Designing a nanobody against thioredoxin

A tryptophan stands out on the surface of thioredoxin, just ahead of the two cysteines this protein uses to reduce disulfides. Its broad, flat ring lies within the site where our binder, a nanobody, is modelled to sit. However believable they look, all structures and binding effects here are computed, not measured.

Target sequence: MSVIEIKTKSDFDTLIKKTPFVAVQAHATWCGPCKAISPMFNKHAASLAIENTYAFARFDTDEVPDLAQEFGIRSIPAFFLFENGEKTSNLSGANPPALKKAVESLSEKAKAEGGKISTNEEF

Starting nanobody: QLQLVESGGGLVQAGGSLRLSCTASGSSYAMGWFRQGPGKEREFVAVIIVKTGNTYYVDSVKGRFTISRDNAKNTLYLQMNSLKSEDTAVYYCAAATRPGTEFEYWGKGTRVTVSS

Backbone model:
Amino acid sequence: MSVIEIKTKSDFDTLIKKTPFVAVQAHATWCGPCKAISPMFNKHAASLAIENTYAFARFDTDEVPDLAQEFGIRSIPAFFLFENGEKTSNLSGANPPALKKAVESLSEKAKAEGGKISTNEEF
Amino acid sequence: QLQLVESGGGLVQAGGSLRLSCTASGSSYAMGWFRQGPGKEREFVAVIIVKTGNTYYVDSVKGRFTISRDNAKNTLYLQMNSLKSEDTAVYYCAAATRPGTEFEYWGKGTRVTVSS
Repeated sequence: MSVIEIKTKSDFDTLIKKTPFVAVQAHATWCGPCKAISPMFNKHAASLAIENTYAFARFDTDEVPDLAQEFGIRSIPAFFLFENGEKTSNLSGANPPALKKAVESLSEKAKAEGGKISTNEEF
Repeated sequence: QLQLVESGGGLVQAGGSLRLSCTASGSSYAMGWFRQGPGKEREFVAVIIVKTGNTYYVDSVKGRFTISRDNAKNTLYLQMNSLKSEDTAVYYCAAATRPGTEFEYWGKGTRVTVSS
């Protein structure tokens, strides 16, 4: 599965309401470090995303400035991890090992939940 | 053609401060500071969105550098505190005319040298 491009604050709000786990990248086209780490974020999305359970998203701070302001973003790239609609962690800067560790840790939680969600409630 | 002229560079000791200025001949969507250190590619340092005042920094300068703008004078500033040797670079003022694009207009640069 691919990274979801967030075009509005409303799109983001809808995503975190419907998806138990979400990893979000904030970036801009003029941000060199963002360009350097974005392929790795894309690769994590391809390998770790789970339909209806664990989504990977990105928004451009120029295109969605109200979302950038709501997150209080002061440096980019920035990454935010959400569980059940609440931000549970964030990362600042282009740090591939830290990003990998964070998204894989969230993947373990998502795998446990995703299996049960997709088969309907058994009990 | 938007013209940008930087000033304020110089030699400063580590831990010191400098304030860079950039005068612009007109308005733009965003203005920013970029730098190129010895043997390195030009990197973004700080950007301000003119209409909203939103600011963004590269992680390595967060908390030490402050970008600001005087709207009446079309003048961009970079207050650089707690300077480190790795901040040594030519600093360029830049401007973008629309969101989502690379910066199109560039000054000639002002040199900042941080000595230990």

Numbering runs sequentially along each chain and follows no antibody scheme. The target's tryptophan is W30, and the binder surrounds it with F44, V47, Y56 and F103. Binder Y57 pairs its backbone with those of target R74 and I76, while binder Y29, G100 and E102 supply polar contacts. Each design is made from the best one so far, called the baseline, and compared with it.

Design 1. Y56F is predicted to be unfavorable for binding thioredoxin. Binder Y56 rests against target W30, T61, A68 and I73. Phenylalanine keeps the ring and drops only the hydroxyl, yet the nanobody can no longer be placed reliably. The hydroxyl seems to matter, although it has no identified hydrogen bond to the target that would explain why. The starting design remains the baseline.

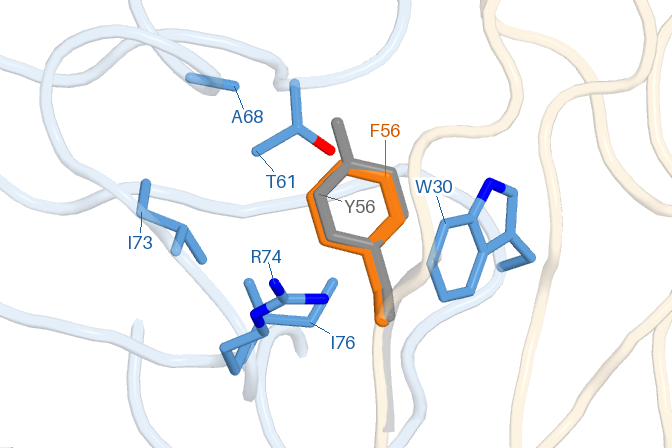
Binder Y56F, with the old side chain in gray, the new one in orange, and target residues including W30, T61, A68 and I73 in blue. Dashes in these pictures mark polar contacts in a single prediction; the description keeps to bonds found in a majority of the models.

Design 2. Put simply, Y29K+G100Q is expected to make this binder stick much less tightly. In the baseline, binder Y29 lies against target D62 and hydrogen-bonds to it, and the backbone of binder G100 bonds to target T29 and D62. Lysine might seem a natural partner for an aspartate, but the variant has no dependable binding geometry. We cannot divide the blame between the two substitutions.

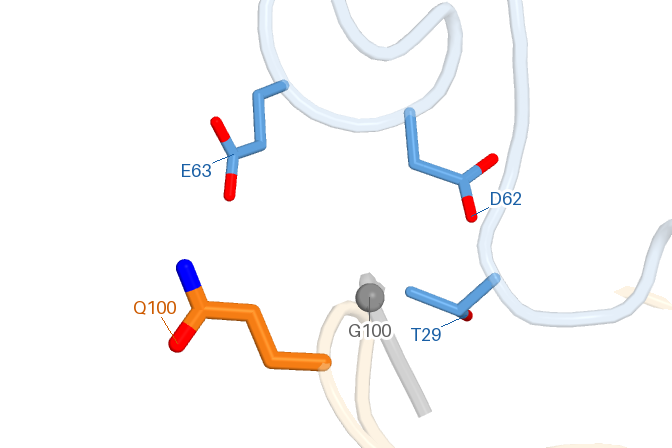
G100Q near target T29, D62 and E63, with the variant overlaid on the baseline pose.

Design 3. Here Y56Q sharply lowers predicted binding. Glutamine offers hydrogen bonding but no ring to lay against target W30 and I73, and the nanobody's position becomes uncertain. Since the loss exceeds that of Y56F, the aromatic surface probably provides much of this tyrosine's value.

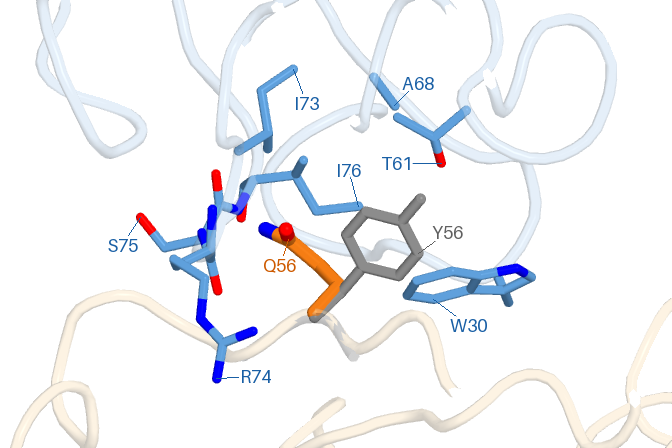
Y56Q superimposed on the baseline pose, among target W30, T61, A68 and I73.

Design 4. Computed against the baseline, Y29Q+F103I is strongly negative for binding. The binder gives up two rings, one against target D62 and the other against target W30, and no trustworthy arrangement of the complex emerges. Isoleucine stays hydrophobic, but its branched shape may fit a flat tryptophan poorly. Either substitution could be responsible.

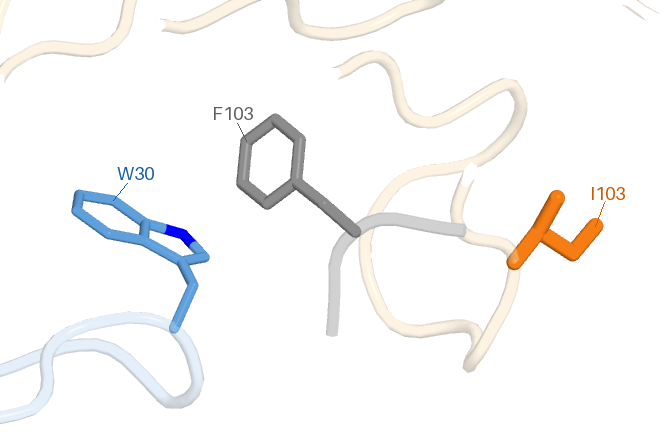
F103I beside target W30, with the variant placed on the baseline pose.

Design 5. For F103S and thioredoxin, the prediction is unfavorable. This time binder position 103 changes alone, and the docking is again uncertain. A small, polar serine presumably cannot cover target W30 as the phenylalanine ring does.

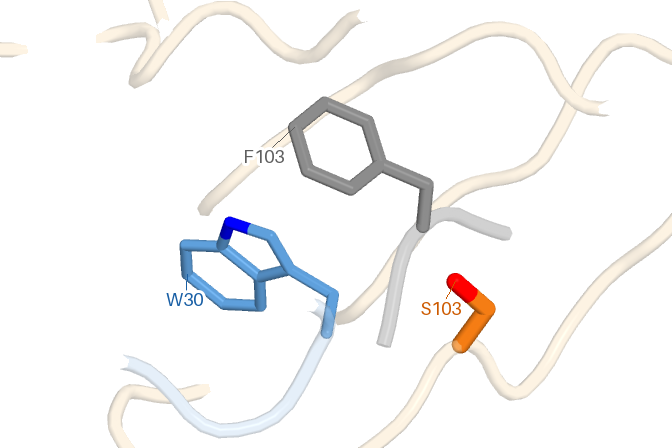
F103S next to target W30.

Design 6. In plain terms, N54F makes the modelled binder hold on far less tightly. Binder N54 only grazes P65 and Q69 on a target helix. With phenylalanine there, the complex has no well-defined arrangement, perhaps because a large, rigid ring does not fit. A light contact does not guarantee room for any side chain.

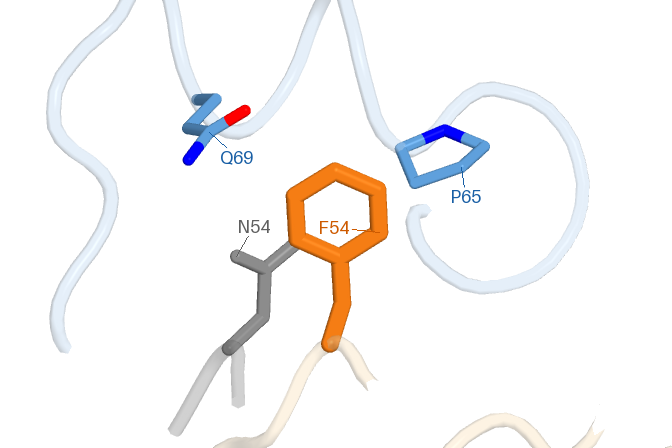
N54F with target P65 and Q69.

Design 7. Here F103L greatly lowers computed binding. Leucine preserves the greasy character of the ring that meets target W30, but the nanobody finds no convincing placement. Hydrophobicity alone appears insufficient. The contacts do not explain why leucine fares worse than serine.

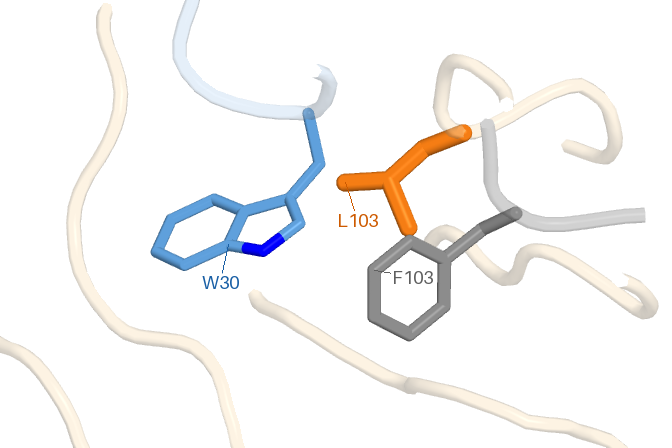
F103L alongside target W30.

Design 8. Computed against the baseline, K51S is positive for binding. Neither lysine nor serine at binder position 51 makes a lasting target contact, and elsewhere binder Y57 loses its packing against target R74. These contacts do not account for the gain, which may come indirectly through the binder's own loop. K51S is carried forward into the new baseline.

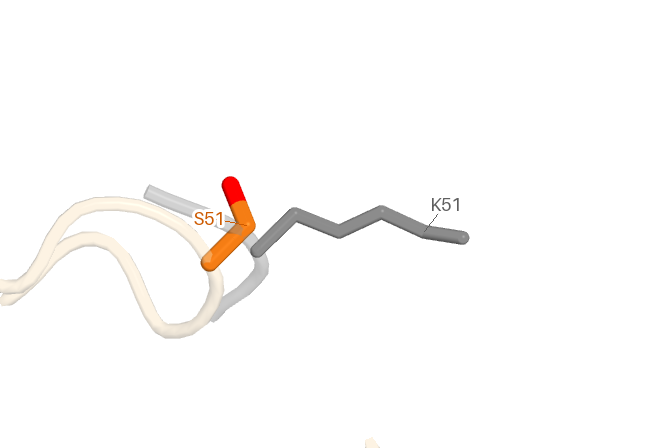
K51S, with no target residue close enough to draw.

Design 9. Y29N+F103N is predicted to be highly unfavorable for binding the target. Short amides replace the binder rings that meet target D62 and W30, leaving the binding mode unresolved. Asparagine probably lacks the reach and surface of either ring, though the two effects cannot be separated.

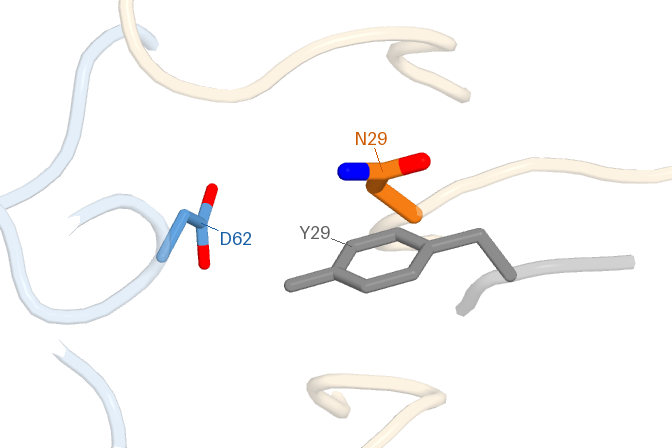
Y29N near target D62.

Design 10. Put simply, Y56D+E102M is expected to loosen the binder's grip greatly. In this baseline, binder Y56 nestles among target W30, T61, I73 and I76, while binder E102 forms a salt bridge with target K35. The variant cannot be positioned with confidence. Putting a charge into a largely nonpolar patch and removing a charge pair are both plausible costs.

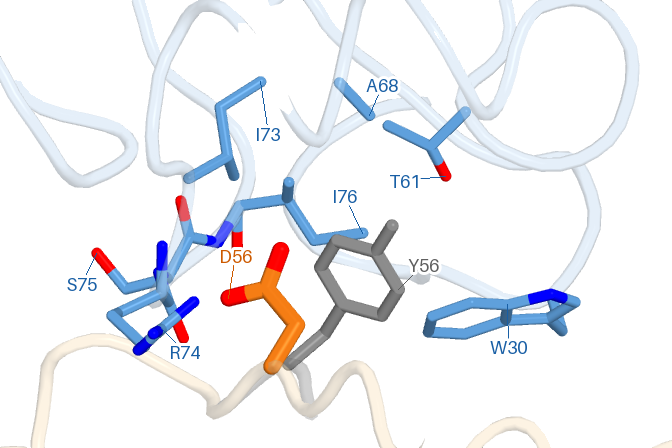
Y56D overlaid on the baseline pose, with target residues including W30, T61, I73 and I76.

Design 11. Here Y29P lowers predicted binding steeply. Proline has neither the ring face nor the hydroxyl that binder Y29 presents to target D62, and no reliable complex results. It also restricts the backbone, so the loss could reflect a distorted loop as well as missing contacts.

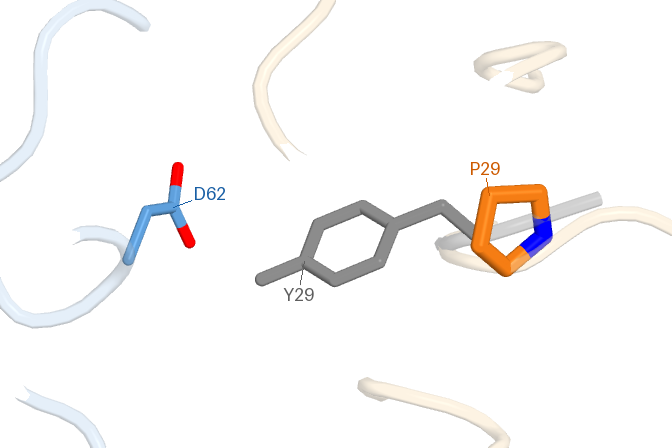
Y29P beside target D62, with the variant superimposed on the baseline pose.

Design 12. Computed against the baseline, T101Q is about flat for binding. Threonine and glutamine alike only brush target T29 and W30. Binder Y56 picks up contact with target A68, without an evident benefit. The side chain at binder position 101 seems to contribute little, and the substitution is not kept.

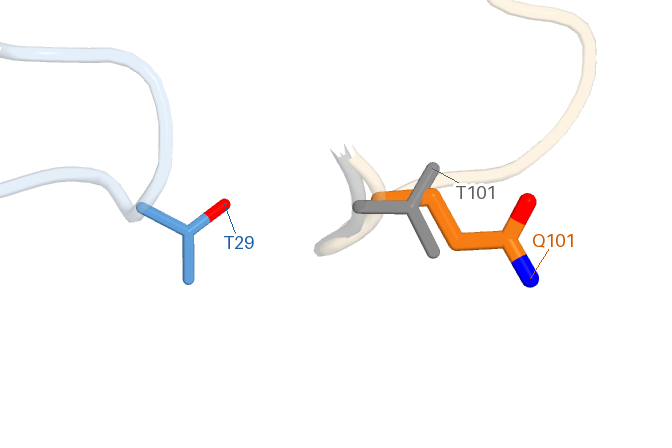
T101Q next to target T29.

Design 13. For E102D and thioredoxin, the prediction is unfavorable. Binder E102 forms a salt bridge with target K35, whereas aspartate merely skims target T29 and W30. The backbone hydrogen bond from binder G100 to target T29 also disappears. Aspartate has the same charge but is one methylene shorter, which suggests that reach matters here.

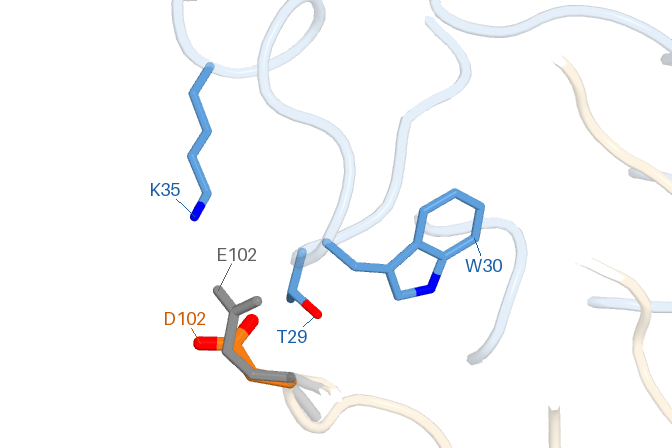
E102D with target T29, W30 and K35.

Design 14. In short, F103Y makes the modelled binder stick much less tightly. Adding just a hydroxyl to the ring that meets target W30 leaves the nanobody's placement in doubt. There may be no room or bonding partner for that group. Together with the serine and leucine results, this points to a close fit around phenylalanine.

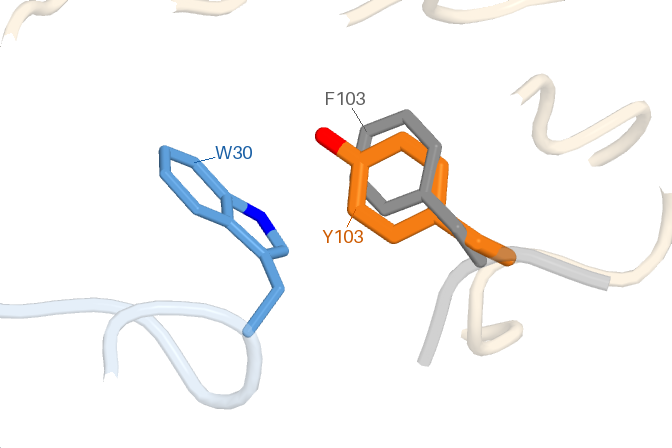
F103Y near target W30, with the variant set onto the baseline pose.

Design 15. Here N54L+T97L raises predicted binding. In the current baseline, binder N54 hydrogen-bonds to target Q69, and leucine trades that bond for packing against the same residue. It may fit the helix surface more easily than the bulkier phenylalanine of design 6. Binder position 97 has no persistent target contact before or after, but it could act indirectly, so neither substitution gets sole credit. Both join the baseline.

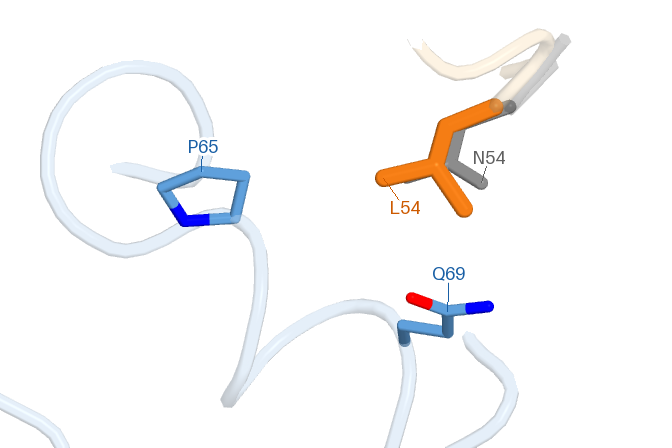
N54L beside target P65 and Q69.

Design 16. Computed against the baseline, A96S comes out positive for binding. Neither residue at binder position 96 steadily engages the target, but nearby binder P99 now settles against target D62. Serine may subtly reshape the loop that carries positions 96 to 103. The baseline takes on A96S.

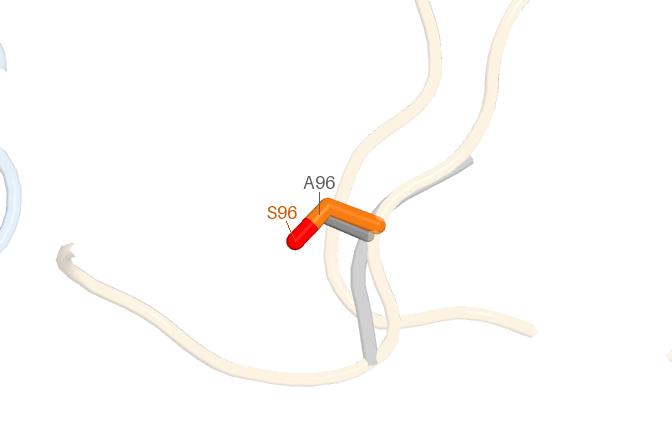
A96S, with no target residue near enough to appear.

Design 17. Y29F+I49R is predicted to be very unfavorable for binding thioredoxin. Binder F29 still lies against target D62 but loses the hydrogen bond. Binder I49 hardly reaches that aspartate, whereas arginine bonds to its backbone and leans on target P65. The missing hydroxyl, the cost of accommodating arginine, or both may outweigh these additions. New contacts need not mean a better design.

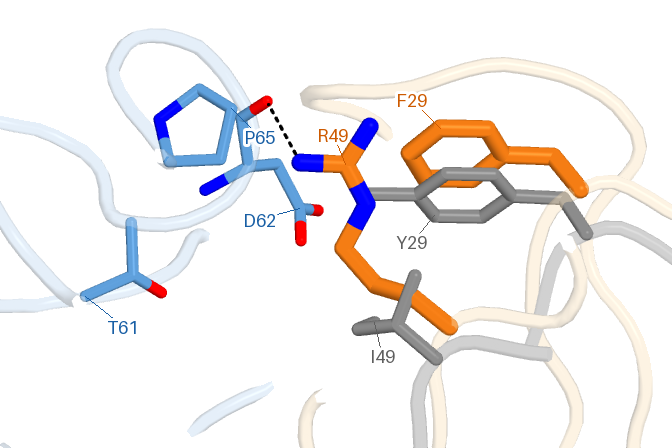
Y29F+I49R with target T61, D62 and P65.

Design 18. Put simply, L54S is expected to make this binder cling far less tightly. Serine replaces the leucine that rests on target Q69, and the bound arrangement becomes unclear. Because binder L97 is still present, this comparison shows that L54 matters in its own right. With phenylalanine also faring poorly, a medium-sized side chain seems to suit the position.

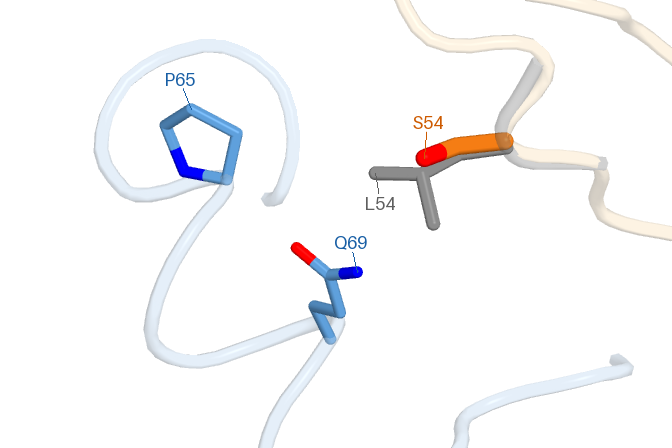
L54S overlaid on the baseline pose, near target P65 and Q69.

Design 19. Here G100K raises computed binding. Binder K100 keeps the backbone hydrogen bonds to target T29 and D62, while its side chain lies along target D60 and E63 and forms a salt bridge with E63. This acidic patch apparently more than offsets the like charge of target K7 nearby. Binder L54 also gains contact with target P65, and binder Y56 with target A68. G100K is kept.

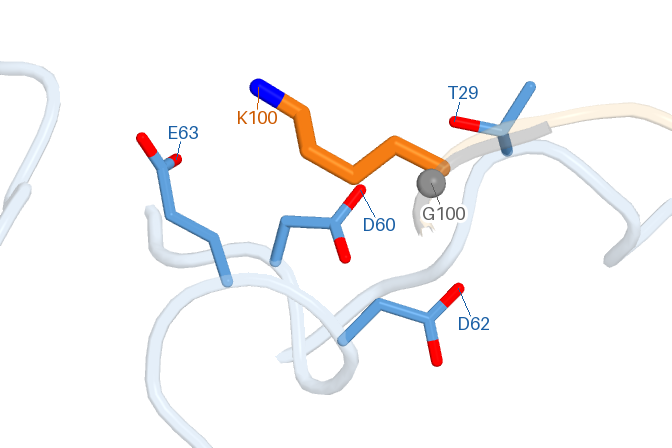
G100K among target T29, D60, D62 and E63.

The best design overall is design 19, which carries K51S+N54L+A96S+T97L+G100K. It is predicted to bind far better than the starting nanobody, and its interface is modelled with confidence.

Final nanobody: QLQLVESGGGLVQAGGSLRLSCTASGSSYAMGWFRQGPGKEREFVAVIIVSTGLTYYVDSVKGRFTISRDNAKNTLYLQMNSLKSEDTAVYYCAASLRPKTEFEYWGKGTRVTVSS

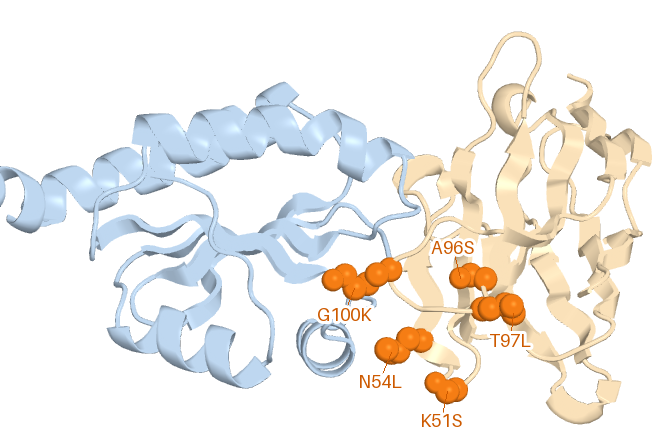
The whole final complex, with the target in pale blue, the binder in pale orange, and side chains that differ from the start as orange spheres.

What does thioredoxin want from a binder? Around target W30, the predictions favor aromatic rings, specifically tyrosine at binder position 56 and phenylalanine at 103. Binder F44 and V47 complete that cluster, the Y57 backbone pairs with target R74 and I76, and binder D59 and K62 hydrogen-bond to target S92. These supporting positions are never varied, so their preferences remain untested.

Along the target's acidic stretch from D60 to E63, the predictions favor lysine at binder position 100 with its backbone bonds intact. They also favor keeping binder Y29, although only proline is tested there alone. Target K35 is better served by glutamate than by aspartate at binder position 102, and the helix bearing target P65 and Q69 suits leucine at binder position 54. Away from direct contact, serines at binder positions 51 and 96 are favored, while the separate value of L97 is unknown.

The predictions argue against removing the binder's interface rings, shortening its salt-bridging glutamate, or putting a very small or very bulky residue at position 54. They also counsel care with substitutions that look conservative: beside the target's tryptophan, a single hydroxyl added to binder F103 or taken from binder Y56 is enough to weaken predicted binding.